A shallow protein surface made of β-strands is an awkward thing to grip. Its backbone needs well-aligned hydrogen-bond partners, and its hydrophobic side chains lie among charged ones that are costly to strip of water. Here that problem is posed by general transcription factor IIH subunit 5, and the binder is a nanobody of 124 residues.

Target sequence: MVNVLKGVLIECDPAMKQFLLYLDESNALGKKFIIQDIDDTHVFVIAELVNVLQERVGELMDQNAFSLTQK

Starting nanobody: QVQLVESGGGLVQAGGSLRLSCAASRRTSNIIIMAWFRQAPGKEREFVAKITWRGGSTTYGDSVKGRFTISRDKGKNTVYLQMDSLKPEDTAVYYCAAVLPDEDDDPGLGTLYWGQGTQVTVSS

Co-folded model of the target and the binder:
């Protein structure tokens, strides 16, 4: 049993948390990245994919924001 | 290195109370969060409660909300779980978890530690 795990603690709102769970479940990044699901606002993830997650989330949020402002 | 030591588990009748403790090894001053999870035989590990260390903000799993209270003593690096109105469904091994900053000075990197667990058994 591994009792010590390195990673990054992410604090986010519940909607973003559900999106992260979806990405992990669907293998959208090519591998599982969630080490420990904690609660609706916290999740502990592997460090090597944090930059990819930030870019992927930022791109999607920018696309949504861009779409909203075009109206 | 940080070690988490749980205590306070045992056998209790339904409706009763127990208080669990989890102490992090001395000299750890930078705890980010501490949390309790539990696992019953044949079931997946379930979130019970979390407390942020600096702010003391708490969250609870739906099955324990209103019956369990998480608290901390920052001076002792200890988190507590007060379990009231216990039910047979609360029978499980309870695990303490903590997230601390990584010792290697990488910004944003943390380390998740687990305790060995303490058995709680609630008889009807």

All structures and binding changes below are computational predictions, with nothing measured at the bench. Residues are numbered sequentially along each chain, without an antibody numbering scheme.

In the starting model, binder Gly110, Leu112 and Trp114 form backbone hydrogen bonds with target Gly7, Leu5 and Asn3, respectively. Binder Ile33 and Val99 meet target Leu9, and framework residues Phe37 and Phe47 cover target Ile38. Binder Lys50 pairs with target Asp39, while binder Asp102 and Asp104 pair with target Lys6. Each trial is made on, and compared with, the best design so far, called the parent.

## Trial 1: K50T and G110Q

For the binder in complex with the target, the K50T/G110Q variant is predicted to enhance affinity. In CDR2, Lys50 gives up its salt bridge to target Asp39 and its contacts with Ile38 and His42. The shorter Thr50 hydrogen-bonds to Asp39 instead, while binder Thr59 loses its own hydrogen bond to that residue.

In CDR3, Gln110 keeps the backbone bond to target Gly7, rests against Val8 and adds a hydrogen bond to the backbone of Leu9. Binder Ile33 also picks up target His42. A longer grip on the strand is a plausible source of the gain, though neither mutation is tested alone. This variant becomes the parent.

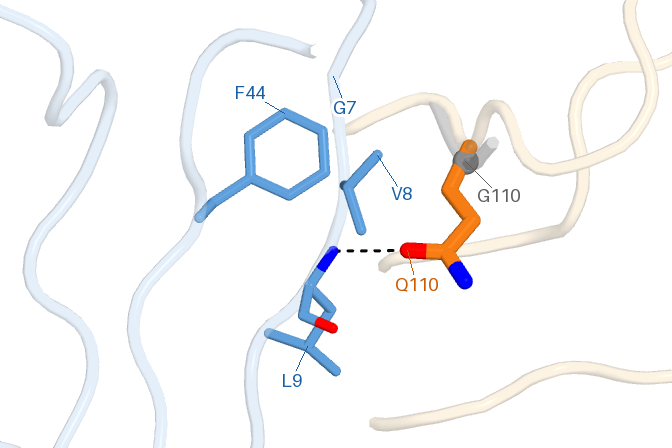
G110Q beside target Gly7, Val8, Leu9 and Phe44, with the old side chain gray, the new one orange and target residues blue. Here and below, any dashes link polar atoms that lie close in one sampled model; the discussion ignores those that don't recur across predictions.

## Trial 2: A35E and L112E

In the presence of A35E and L112E, predicted binding appears greatly diminished, and no reliable complex emerges. Ala35, in CDR1, has no steady target contact in the parent. Leu112, in CDR3, lies against target Leu5, Gln36 and Phe44, a largely nonpolar setting where a carboxylate would lose water with little in return. That is a reasonable explanation, although Glu35 may contribute. The parent stays.

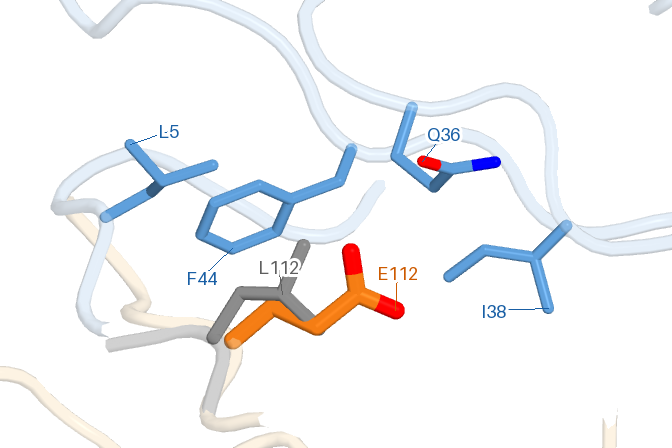
L112E laid onto the parent's pose, with target Leu5, Gln36, Ile38 and Phe44.

## Trial 3: I33W and Q110L

In the I33W/Q110L variant, modelled recognition of the target is far poorer. The binder cannot be placed with confidence, so only the old contacts are informative. Ile33, in CDR1, sits against target Leu9 and His42, where an indole may be too large. Leucine at 110 has no side-chain amide to offer the backbone of target Leu9. Either change could be responsible, and neither is kept.

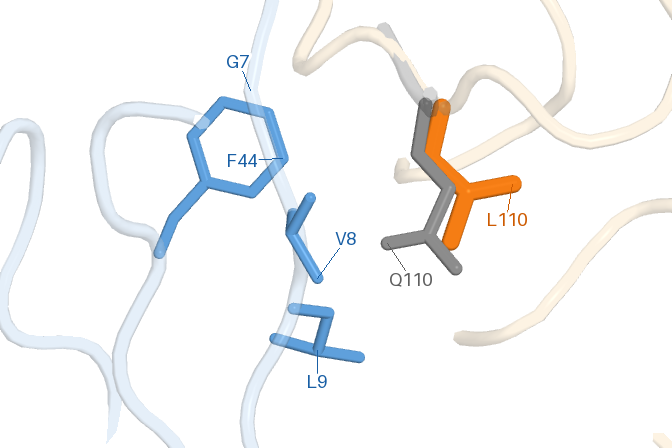
Q110L set into the parent's pose, alongside target Gly7, Val8, Leu9 and Phe44.

## Trial 4: T59Q and L112R

The predicted effect of T59Q with L112R on binding is strongly unfavorable, leaving no trustworthy arrangement of the chains. In the parent, Thr59 of CDR2 leans on target Asp39, a polar neighbor that glutamine might be expected to suit. Arginine at 112 brings a long, charged side chain to target Leu5 and Phe44. Both charges have now fared badly here, each with a companion mutation, which hints that the site prefers hydrocarbon. The parent is unchanged.

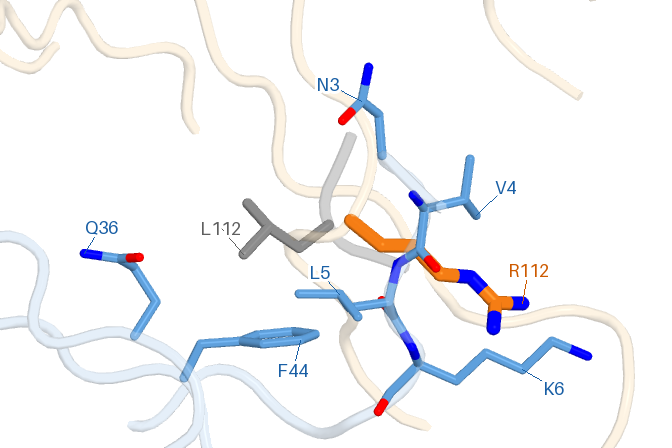
L112R superimposed on the parent's pose, with target Asn3 through Lys6, Gln36 and Phe44.

## Trial 5: V99I

With V99I, the binder is expected to bind the target much as before. At the start of CDR3, isoleucine meets the same target residues as valine, Leu9 and Phe44, and binder Phe37 gains contact with target Gln36. Both side chains are hydrophobic and β-branched, and the extra carbon seems to fit without adding anything useful. Val99 is retained.

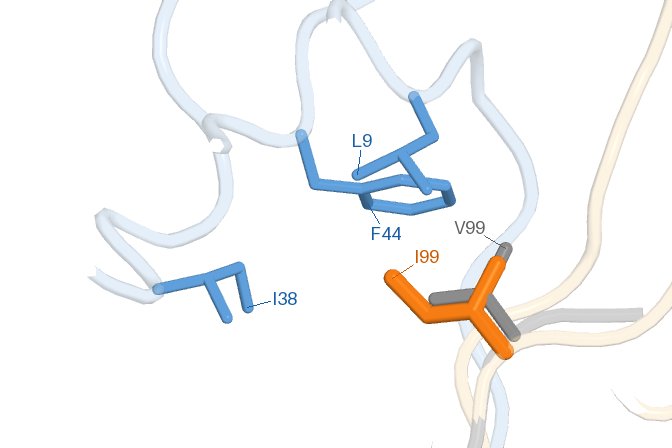
V99I with target Leu9, Ile38 and Phe44.

## Trial 6: T50H and T111A

Under T50H and T111A, the computed affinity moves sharply downward, with no dependable binding geometry. Thr50 hydrogen-bonds to target Asp39 in the parent, and a rigid imidazole may be unable to reproduce that arrangement. Thr111 only grazes target Val4, Leu5, Lys6 and Phe44, but it sits between binder residues that pair with the target backbone, and alanine favors a strand less than threonine does. The two effects cannot be separated, and both mutations are dropped.

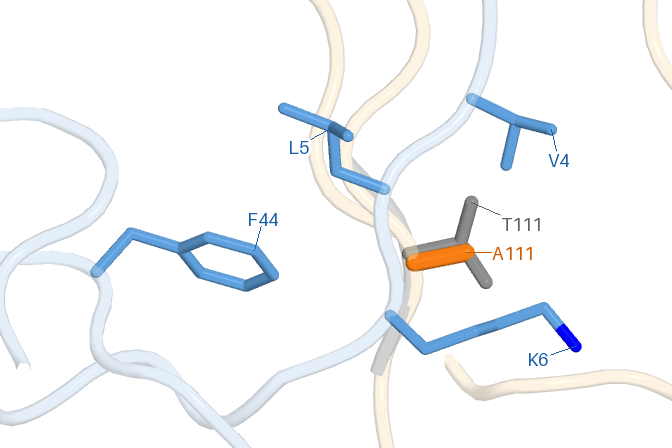
T111A near target Val4, Leu5, Lys6 and Phe44.

## Trial 7: G108Q and L112P

The G108Q/L112P variant is predicted to reduce affinity severely and yields no convincing complex. Proline lacks an amide hydrogen and restricts the backbone, a poor match for a position that hydrogen-bonds to the main chain of target Leu5. It also has less reach than leucine toward target Phe44. Gly108 merely brushes target Val8, though its flexibility could matter to CDR3. The parent stands.

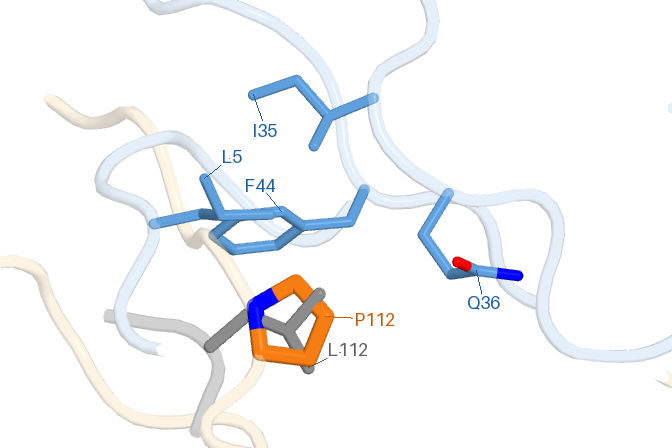
L112P placed on the parent's pose, with target Leu5, Ile35, Gln36 and Phe44.

## Trial 8: L112G and Y113R

With L112G and Y113R present, modelled binding appears much weaker, and the binder's placement is uncertain. Glycine removes the side chain that covers target Leu5, Gln36 and Phe44, and it loosens the backbone. Arginine replaces the aromatic ring that rests on target Val4. The pair probably strips nonpolar support from this stretch of CDR3, and it is not carried forward.

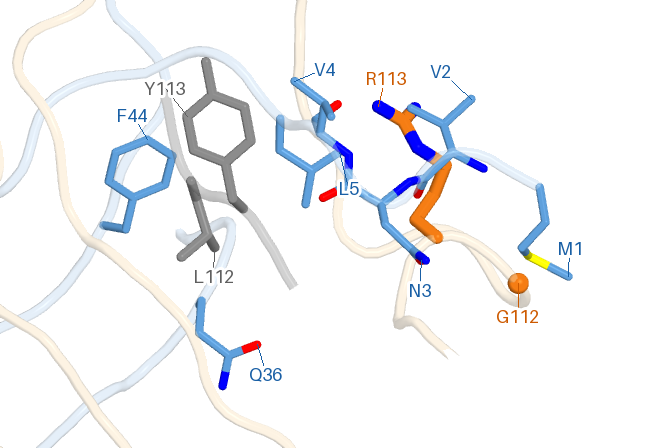
L112G and Y113R laid onto the parent's pose, with target Met1 through Leu5, Gln36 and Phe44.

## Trial 9: T50E

In the T50E variant, predicted recognition of the target is much poorer. The hydroxyl that hydrogen-bonds to target Asp39 gives way to a carboxylate close to that same acid. Binder Ile33 trades target His42 for Ile38, and Gln110 gains contact with target Leu9, but these shifts do not compensate. As this is a single mutation, the loss belongs to position 50, most likely through charge repulsion and the missing hydrogen bond. Thr50 stays.

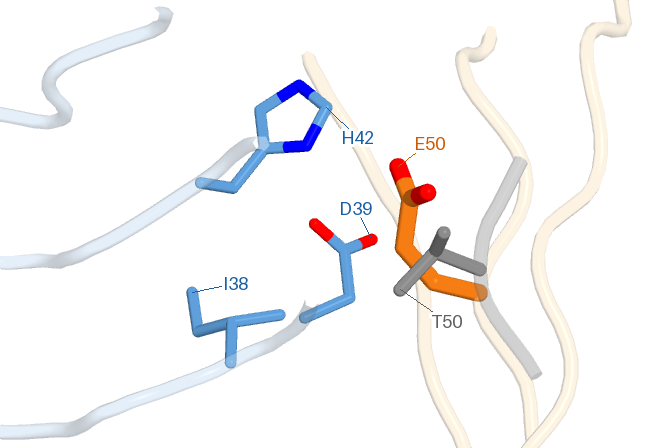
T50E beside target Ile38, Asp39 and His42.

## Trial 10: T59L and Y113F

The computed effect of T59L with Y113F on binding is essentially null. Leu59 lies against target Asp39 as threonine does, and Phe113 keeps the contact with target Val4. Both mutations remove a hydroxyl, and neither hydroxyl seems important in this parent. At 113, the ring appears sufficient. The parent is kept.

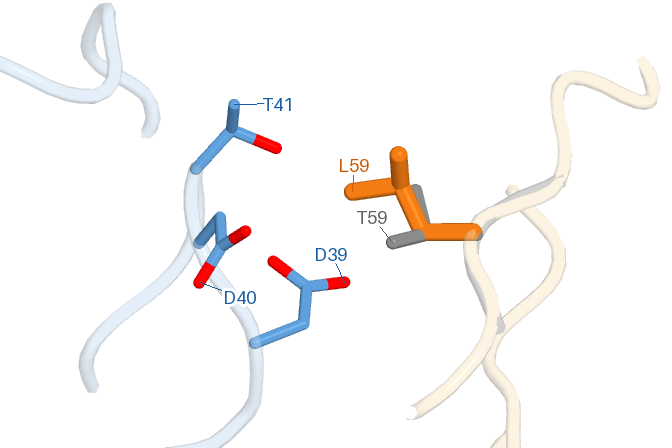
T59L near target Asp39, Asp40 and Thr41.

## Trial 11: T59G and L112I

With T59G and L112I, the binder may well bind the target less avidly, according to the prediction. Gly59 is left with only a glancing contact to target Asp39. Ile112 still reaches target Gln36 and Phe44, but loses both the side-chain contact and the backbone hydrogen bond with Leu5.

Binder Trp114 also lets go of target Asn3, and Val99 of target Leu9, while new contacts from binder Phe37 to Gln36 and Leu109 to Ala47 fail to make up the difference. Branching next to the backbone may disturb the strand pairing, although T59G could share the blame. Neither mutation is adopted.

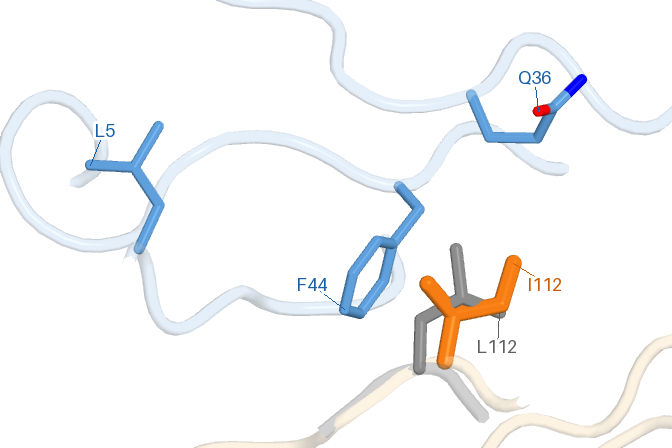
L112I with target Leu5, Gln36 and Phe44.

## Trial 12: T59R and D102E

Under T59R and D102E, predicted affinity hardly moves. Arg59 keeps contact with target Asp39 and adds a salt bridge to Asp40. In CDR3, Glu102 loses the salt bridge that aspartate makes with target Lys6, and binder Val99 slips off target Leu9. Gain and loss may cancel, or these ion pairs may simply be worth little in water. The parent remains.

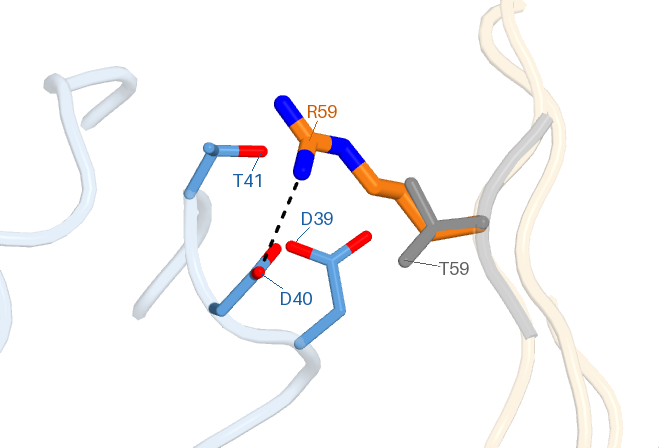
T59R beside target Asp39, Asp40 and Thr41.

## Trial 13: I33Y and T52F

The I33Y/T52F variant is computed to lower affinity greatly, with no credible docking. Ile33 contacts target Leu9 and His42 in the parent, while Thr52 of CDR2 just skims His42. Aromatic rings at both positions may crowd that histidine. The result echoes the tryptophan variant at 33, but neither trial isolates the position. Both mutations are discarded.

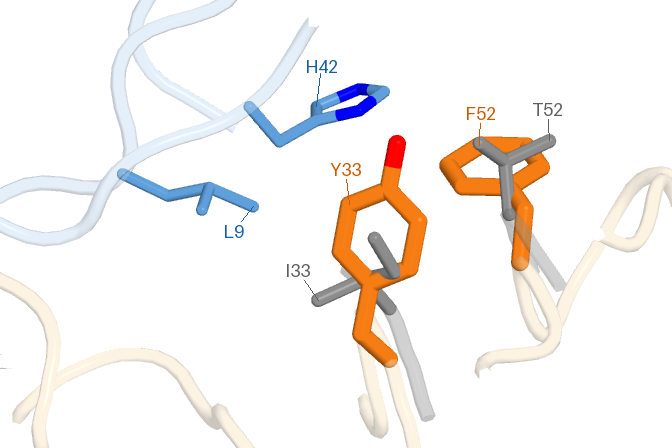
I33Y and T52F with target Leu9 and His42.

## Trial 14: L112N

In the presence of L112N, predicted binding appears drastically diminished, and the complex is no longer well defined. Asparagine is uncharged and roughly leucine-shaped, but it presents a polar amide to target Leu5 and Phe44. This mutation alone is enough for the loss. Together with the other substitutions here, it suggests that position 112 needs both hydrophobic bulk and a shape compatible with backbone pairing. Leu112 stays.

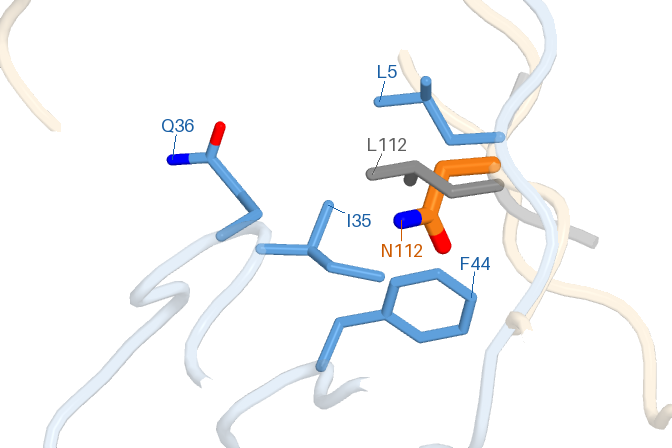
L112N overlaid on the parent's pose, with target Leu5, Ile35, Gln36 and Phe44.

## Trial 15: T50R and P101D

In the T50R/P101D variant, modelled recognition of the target is better. Where threonine offers a hydrogen bond to target Asp39, Arg50 forms a salt bridge, hydrogen-bonds to Thr41 and lies against His42. Binder Ile32 gains target Leu9 and Ile33 gains target Ile38, while Asp102 sits less closely against target Lys6.

A flexible cation with a broad hydrogen-bonding head suits this acidic, polar corner, consistent with the poor showing of glutamate. Position 101 has no steady target contact before or after, but removing proline could reshape CDR3, so arginine cannot take sole credit. This variant becomes the parent.

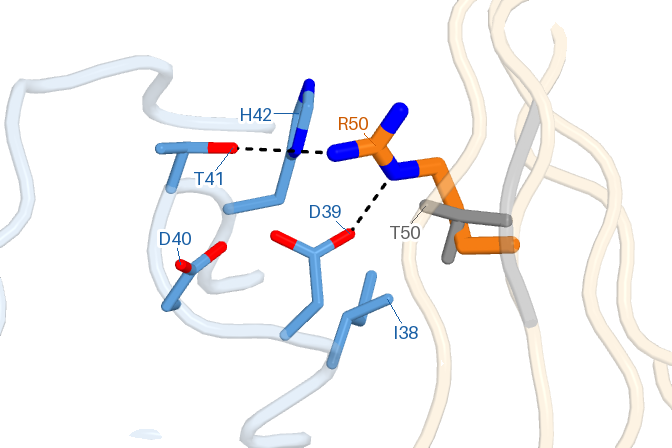
T50R with target Ile38, Asp39, Asp40, Thr41 and His42.

## Trial 16: G108T and L109D

The predicted effect of G108T with L109D on binding is about neutral. Thr108 brushes target Gly7 and Ala47 as well as Val8, and Asp109 stays in faint contact with Gly7 and Ala47. Binder Ile32 loses target Leu9. Both mutated positions seem peripheral enough to accept polar side chains, even a charge at 109. The parent is retained.

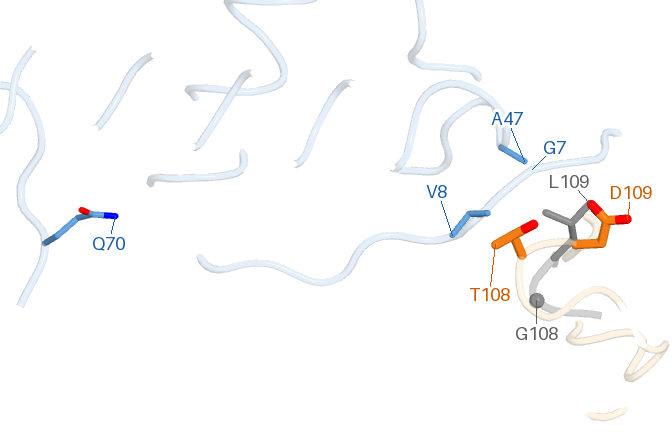
G108T and L109D near target Gly7, Val8, Ala47 and Gln70.

## Trial 17: L109T

With L109T, the binder is predicted to bind the target more avidly. Leucine touches target Gly7, Val8 and Ala47 only lightly, and threonine is similarly loose against Gly7 and Val8. Its neighbor Gln110, however, now rests on target Leu9. The direct contacts do not explain the gain; a strand-favoring threonine may help position Gln110, which aspartate would do less well. The mutation is kept.

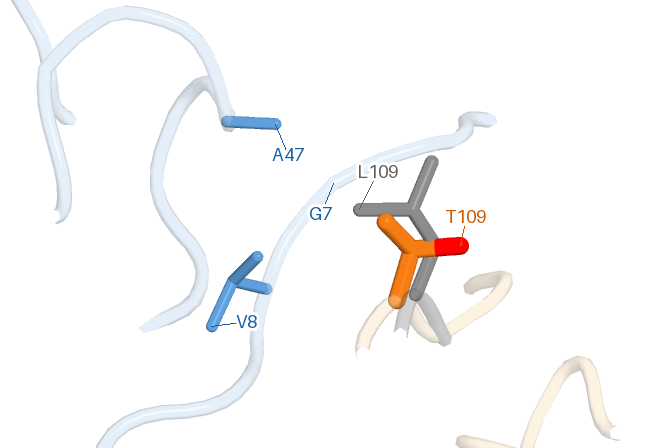
L109T beside target Gly7, Val8 and Ala47.

## The best design

The trial 17 variant is the best overall, with a confidently modelled interface and much stronger predicted binding than the starting nanobody. It carries K50R, P101D, L109T and G110Q.

Final nanobody: QVQLVESGGGLVQAGGSLRLSCAASRRTSNIIIMAWFRQAPGKEREFVARITWRGGSTTYGDSVKGRFTISRDKGKNTVYLQMDSLKPEDTAVYYCAAVLDDEDDDPGTQTLYWGQGTQVTVSS

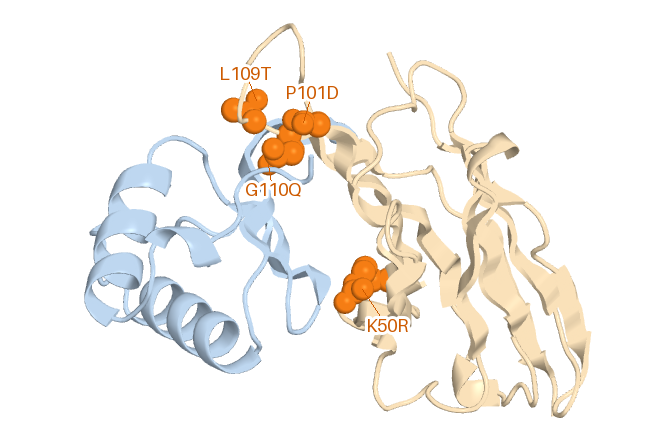
The whole final complex, with the target pale blue, the binder pale orange and the side chains that differ from the start as orange spheres.

## What the target wants

The predictions favor a binder that pairs its backbone with the target's N-terminal strand, through Gln110 to Gly7, Leu112 to Leu5 and Trp114 to Asn3. Leucine is preferred at 112, against target Leu5, Gln36 and Phe44, and every variant replacing it is predicted to bind worse, even with isoleucine. Both designs that lead to the final one carry glutamine at 110, whose amide can reach the backbone of target Leu9. Threonine is favored beside it at 109, and tyrosine or phenylalanine serves at 113 against target Val4.

Around target Leu9, Ile38 and Phe44, the models favor moderate aliphatic side chains: isoleucine at 32 and 33, and valine or isoleucine at 99, with Phe37 and Phe47 covering Ile38. Facing target Asp39, position 50 does best as arginine, in the company of Asp101, and also accepts threonine. Position 59 tolerates leucine or arginine. An acidic CDR3 residue meets target Lys6, although that role shifts to Asp106 in the final model.

The clearest things to avoid are an acid at 50 and a polar side chain at 112. On the weaker evidence of paired mutations, the predictions also disfavor charge, glycine or proline at 112, histidine at 50, and large aromatic rings at 33.